# Engineering an antibody Fv against a four-helix bundle copper-binding protein

The target, a four-helix bundle copper-binding protein from Rikenellaceae: MIMEDNILSLLNSIYECQSACKYCFNACLEEERIDMMRRCIKRTVECAEICEHTASSLAYTGDFTHEVLSICIKACEECAAECRKHNHLHCMECAKSCSECAEACHDYMDEYRKIA

The starting antibody Fv: VH: QVQLVQSGAEVKKPGASVKVSCKASGFTLKYGYIHWVRQAPGQRLEWMGWINPHSGWTIYDAKFQGRVTITRDTSASTAYMELSSLRSEDTAVYYCAREVRLLRALDVWGQGTLVTVSS VL: DIVMTQSPDSLAVSLGERATINCKSSQSIPQGFNGKSRLAWYQQKPGQPPKLLIYWASTRASGVPDRFSGSGSGTDFTLTISSLQAEDVAVYYCKQGRVISTFGGGTKVEIK

A model of the two together, with the target as the first chain:
Amino acid sequence: MIMEDNILSLLNSIYECQSACKYCFNACLEEERIDMMRRCIKRTVECAEICEHTASSLAYTGDFTHEVLSICIKACEECAAECRKHNHLHCMECAKSCSECAEACHDYMDEYRKIA
Amino acid sequence: QVQLVQSGAEVKKPGASVKVSCKASGFTLKYGYIHWVRQAPGQRLEWMGWINPHSGWTIYDAKFQGRVTITRDTSASTAYMELSSLRSEDTAVYYCAREVRLLRALDVWGQGTLVTVSS
Amino acid sequence: DIVMTQSPDSLAVSLGERATINCKSSQSIPQGFNGKSRLAWYQQKPGQPPKLLIYWASTRASGVPDRFSGSGSGTDFTLTISSLQAEDVAVYYCKQGRVISTFGGGTKVEIK
Repeated sequence: MIMEDNILSLLNSIYECQSACKYCFNACLEEERIDMMRRCIKRTVECAEICEHTASSLAYTGDFTHEVLSICIKACEECAAECRKHNHLHCMECAKSCSECAEACHDYMDEYRKIA
Repeated sequence: QVQLVQSGAEVKKPGASVKVSCKASGFTLKYGYIHWVRQAPGQRLEWMGWINPHSGWTIYDAKFQGRVTITRDTSASTAYMELSSLRSEDTAVYYCAREVRLLRALDVWGQGTLVTVSS
Repeated sequence: DIVMTQSPDSLAVSLGERATINCKSSQSIPQGFNGKSRLAWYQQKPGQPPKLLIYWASTRASGVPDRFSGSGSGTDFTLTISSLQAEDVAVYYCKQGRVISTFGGGTKVEIK
């Protein structure tokens, strides 16, 4: 069924993004120049929190899920843009996961509109 | 129907540059990644890098950093790979390939472009 | 960086017999939330581009015959051809990568 497969695929992308953001946050705290990583730290923490809420909203079919998905897209895109500025593997992995999460949310929203 | 179509074979002299095109048809070149992979005659596959068409973000293997430039033109649904300062060991077939999120793998490959570097 | 080592370099197998190809990584290949490792297998016949066979370590790509199967996790992965056919003569590559991708060295499969 399209909905089940799309939901599972989306949830997997969101969880991967959340995990990558949390890992990146912790890795940034261990960098020698932590002052250079402040914006990345803030973006990754905030993105991880929004990802968790988005996954929860999808799971219980929350009334505000489409608004929450829109916020998730913005948070993930901004996190990806910040993380790809840093030449650290954990930042690049986080940026890729966040980009993919945003794209998955976009695809889900676009597919919903086409089916409607 | 989904395919990647690459530009034709090229013969170059050492020190020149080559730019190979990779046109998407049957899908929109927007999300995911276009990878470039080369293979010298009789040799293994060698990953060069990728581009995210949406953002323009590129990642290159360290071996090619400084010589390779991957770009895209989303309005033309085309990705490009340019390799500069060519040497004879750059003689290879160059492939583009699509990665989509669901698969996390290279599911569609271009036909390959032979680049021959000879003096 | 993760190094992918394939073994054997070449393999000669009688028609209808089992072919087994191994791929070992220098570090554990992380699993996604689907519980599967991000490892893929590709088949390449002479003069052709590679073709995706297996993704997520064990999932067959569309149109790939049932005789192809993938298994493994962590650092050790296996591609198995349960009953080798003439059209399976090819070089097989494993690949991993999240940001930076790495191919194995390839395994050439021939008819004995």

Antibody residues are marked HC (heavy chain) or LC (light chain), and unmarked residues belong to the target. Numbering is sequential along each chain.

The site is helical and largely acidic. E16, E93, E100, E103 and D107 offer partners for basic side chains and hydrogen-bond donors, while K96 supplies a positive charge and Y15 and M92 provide packing surfaces. Every structure here is computed, and every verdict on binding is a prediction from the modeled interface, not a measurement. Each candidate is built from the best design so far, the incumbent, and compared with it.

## The region around K96 and E100

The first candidate is HC E99Y/LC F33W. HC E99, in CDR-H3, forms a salt bridge with K96 while lying near the like-charged E100. LC F33, in CDR-L1, rests against Y15, E16 and S19. The candidate scores far below the starting design. No reliable pose emerges, so the lost charge and added bulk are only possible causes.

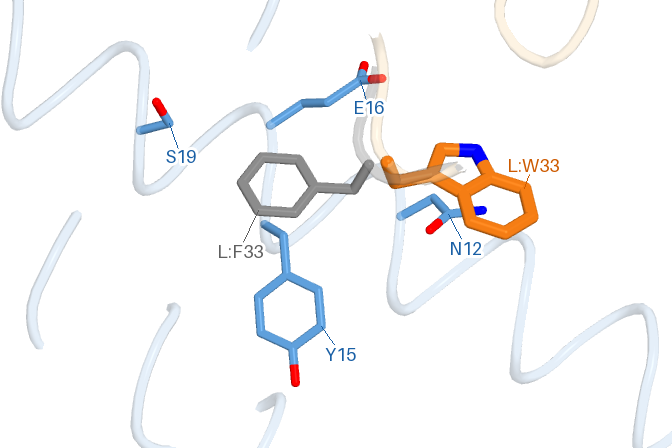
LC F33W overlaid on the earlier pose near Y15, E16 and S19, with the old side chain gray, the new one orange and target residues blue. Throughout, dashed lines are the polar contacts of just the one model drawn; the discussion ignores those that don't recur across predictions.

HC E99S/LC N34F changes the same partner of K96, along with a CDR-L1 asparagine that grazes N12. It is predicted to bind much worse. The serine holds no lasting contact, although LC F34 packs against N12 and LC R98 gains bonds to E93. These additions apparently cannot replace the bridge to K96.

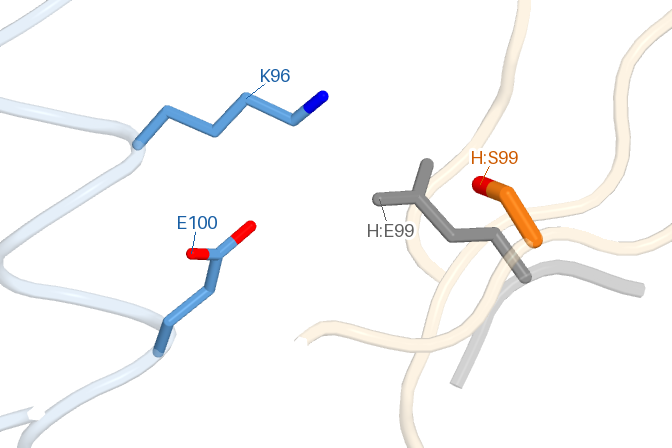
HC E99S beside target K96 and E100.

In HC G32P/E99L, the glutamate changes together with a CDR-H1 glycine whose backbone hydrogen-bonds to E103. This pair comes out far behind in the prediction and cannot be placed with confidence. Proline lacks a backbone NH and leucine cannot form a salt bridge, so either may contribute.

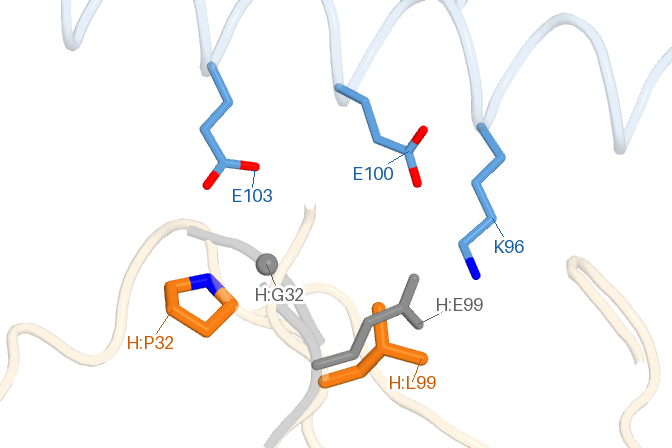
HC G32P/E99L with target K96, E100 and E103.

Next is HC Y33R/LC R98D. The CDR-H1 tyrosine lies against K96 and E100 and hydrogen-bonds to the latter. The CDR-L3 arginine bridges to E100 and hydrogen-bonds to S97, with a backbone hydrogen bond to K96. The changes are predicted to destabilize the complex greatly. There is no dependable pose, but losing an aromatic ring and bringing an acid toward E100 are both plausible costs.

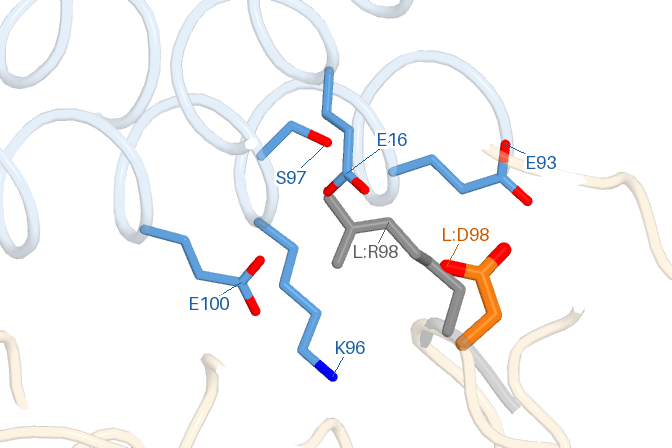
LC R98D overlaid on the earlier pose, near target E93, K96, S97 and E100.

## The D107 and M92 flanks

HC N52Q/R101Q alters a CDR-H2 asparagine that hydrogen-bonds to E103 and a CDR-H3 arginine that lies along E100 and A104 and bridges to D107. It scores about level with the incumbent and is not adopted. HC Q52 now bonds to S99 and HC Q101 to E103, while HC G32 loses its bond to E103. The new hydrogen bonds may roughly repay the losses.

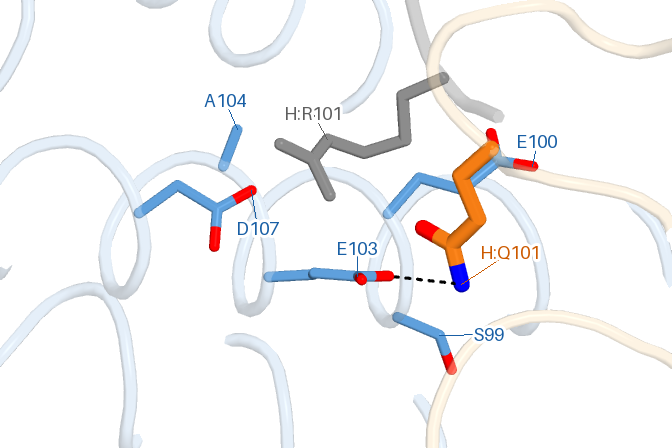
HC R101Q among target E100, E103, A104 and D107.

HC E99D/R101Q again replaces the partner of D107, this time shortening the acid that pairs with K96. Predicted binding is far worse, with no trustworthy pose. Since HC R101Q is tolerated in the previous pairing, suspicion falls on the aspartate: the position seems to need glutamate's reach as well as its charge.

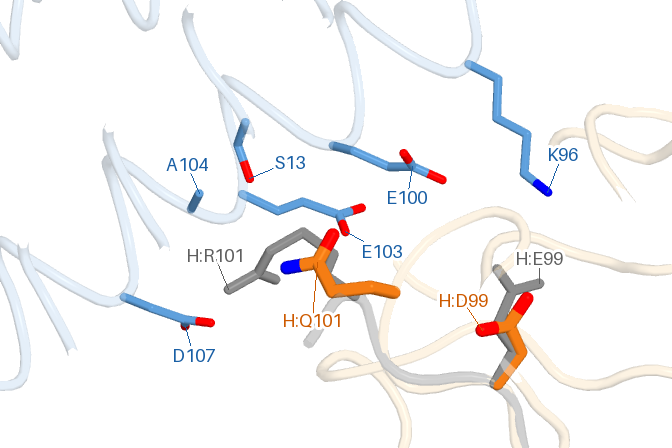
HC E99D/R101Q overlaid on the earlier pose, with target K96, E100 and D107.

HC R101H/LC V99H changes that arginine and a CDR-L3 valine seated on M92 and E93. The candidate scores below the incumbent. HC H101 bonds to E103, and LC H99 reaches L89 and bonds to E93. However, HC W57 leaves M92 and LC R98 trades E100 for E93, so the new contacts may come at their neighbors' expense.

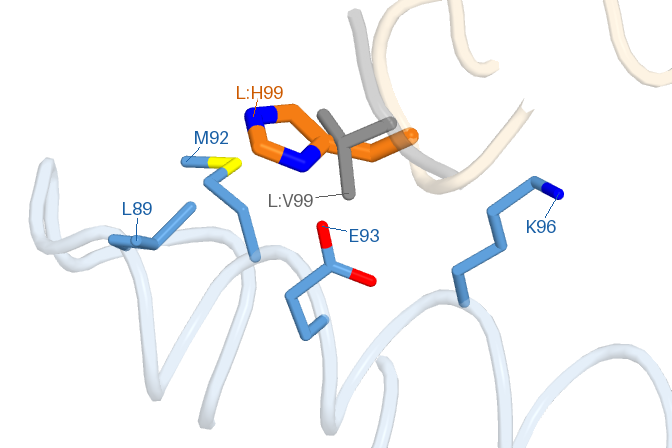
LC V99H beside target L89, M92 and E93.

At the same positions, facing D107 and M92 respectively, HC R101K/LC V99S introduces a shorter base and a small polar residue. It comes out behind in the prediction. The serine bonds to E93, but the lysine makes no bridge to D107, and HC Y31 and HC G32 both lose hold of E103. A looser fit along this acidic flank is a possible cause.

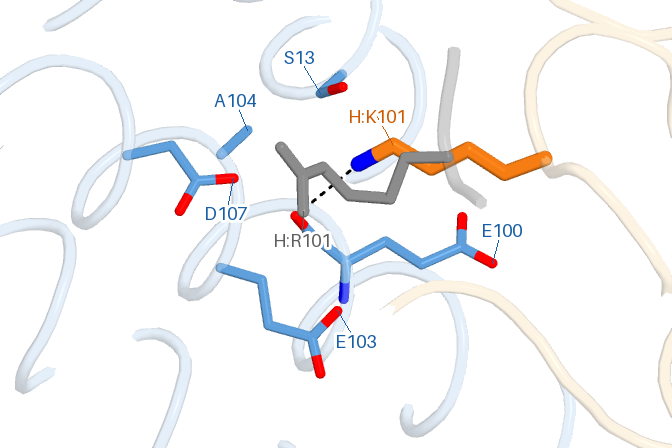
HC R101K with target E100, E103, A104 and D107.

## The E16 side

The starting design is still the incumbent for LC Q31N/G32R, in CDR-L1. The glutamine has no steady partner, and the glycine only brushes E16. This candidate is predicted to bind better and becomes the incumbent. LC N31 hydrogen-bonds to E16, while LC R32 both packs against Y23 and bonds to it. HC L102 also settles onto N12, S13 and E16, although LC R38 gives up E16 and LC R98 loses its bonds to K96 and S97. The wider footprint probably helps, but neither change can be credited alone.

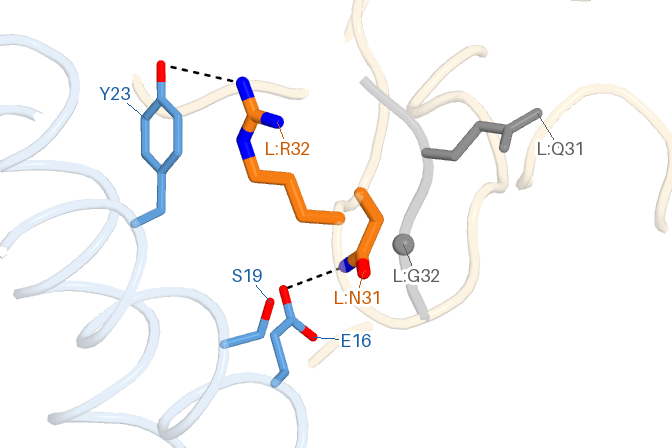
LC Q31N/G32R near target E16, S19 and Y23, with the old binder overlaid on the new pose.

With those changes carried forward, HC R104E/LC R98P replaces two arginines. HC R104 bridges to E16 and E100 but sits near the like-charged K96; LC R98 now touches L89 and bridges to E93. The prediction is essentially unchanged, and the incumbent stays. HC E104 lies near the acidic E16, HC L102 slips off E16, and LC P98 packs against K96. These contacts do not readily explain why losing the bridges costs so little.

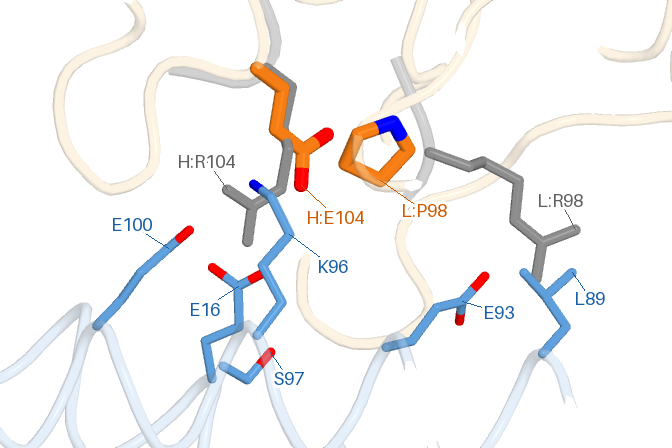
HC R104E/LC R98P among target E16, L89, E93, K96 and E100.

## The face beneath CDR-H1 and CDR-H2

HC Y31L/S55Q changes a tyrosine lying on E103 and D107 and a serine that skims R84. It scores below the incumbent. HC Q55 gains a bond to S99, but the leucine scarcely reaches D107, HC G32 loses E103 and HC R101 loses A104. The broad ring may help seat this whole flank.

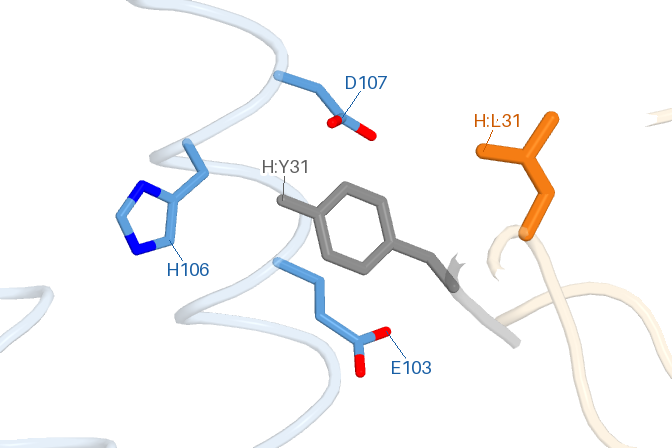
HC Y31L beside target E103, H106 and D107.

HC I59P/E99F combines a CDR-H2 position now only lightly touching M92 with the partner of K96. The pair is predicted to destabilize the complex severely, and its pose is uncertain. Proline may distort the backbone, but the result also matches that of every other candidate lacking HC E99.

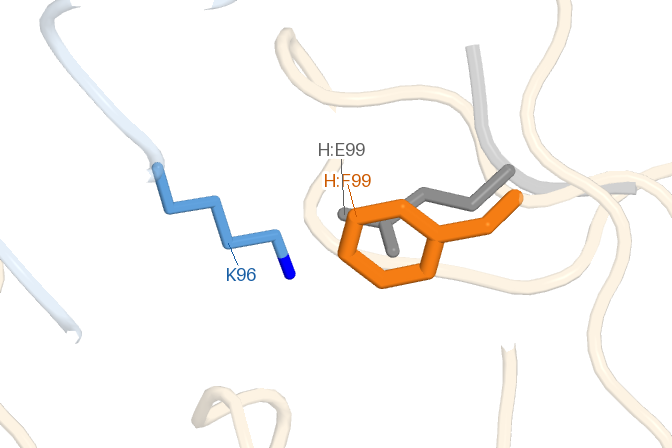
HC E99F overlaid on the earlier pose beside target K96.

HC Y33L/S55N replaces the tyrosine spanning K96 and E100 and the serine near R84. It is predicted to bind worse. The leucine only grazes K96 and loses the hydrogen bond to E100, the asparagine adds little, and HC L102 loses its packing. As with HC Y33R, removing the ring and hydroxyl is a likely cost.

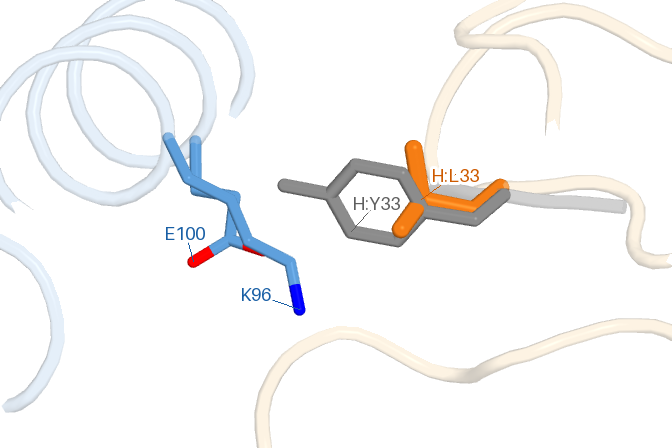
HC Y33L with target K96 and E100.

## The N12 and E93 contacts

HC L102G/LC R38K removes the CDR-H3 side chain resting on N12, S13 and E16 and changes a CDR-L1 arginine now bridged to E93. The candidate comes out ahead in the prediction and replaces the incumbent. LC K38 keeps the bridge, while HC G102 just brushes E100. HC R104 turns from E16 and E100 to E93, which LC R98 releases, and LC V99 gains a backbone hydrogen bond to E93. Glycine may free the loop to rearrange, or lysine may leave more room; the pair does not separate these effects.

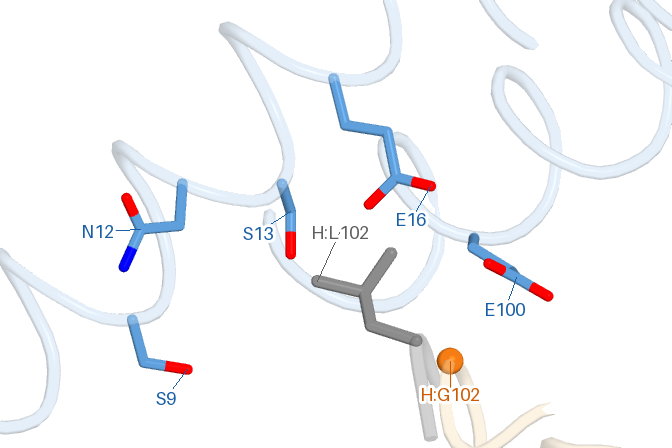
HC L102G near target N12, S13, E16 and E100.

## The whole interface

The best design carries HC L102G and LC Q31N/G32R/R38K. It has a confidently modeled interface and is predicted to bind far better than the start.

Its sequence: VH: QVQLVQSGAEVKKPGASVKVSCKASGFTLKYGYIHWVRQAPGQRLEWMGWINPHSGWTIYDAKFQGRVTITRDTSASTAYMELSSLRSEDTAVYYCAREVRGLRALDVWGQGTLVTVSS VL: DIVMTQSPDSLAVSLGERATINCKSSQSIPNRFNGKSKLAWYQQKPGQPPKLLIYWASTRASGVPDRFSGSGSGTDFTLTISSLQAEDVAVYYCKQGRVISTFGGGTKVEIK

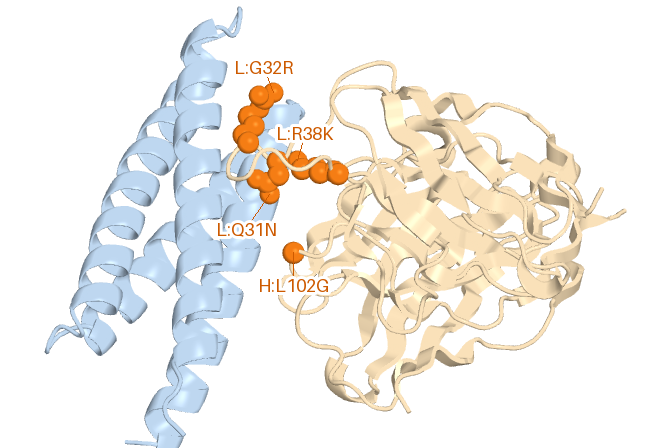
The final complex, with the target pale blue, the binder pale orange and side chains that differ from the start as orange spheres.

Because all changes come in pairs, preferences at single positions are inferences. The predictions most consistently favor glutamate at HC 99 opposite K96, a lysine also packed by HC Y33 and the untested HC W50 and HC W57. Along E103 and D107, they favor keeping tyrosine at HC 31 and glycine at HC 32. Arginine suits HC 101, although glutamine is tolerated alongside HC N52Q.

In the light chain, the predictions favor asparagine at LC 31 with arginine at LC 32, reaching E16 and Y23, and valine at LC 99 against M92. Lysine at LC 38, facing E93, does well with glycine at HC 102. They argue against replacing HC E99, even with aspartate, against giving up the CDR-H1 tyrosines, and against adding polar contacts at the expense of existing packing.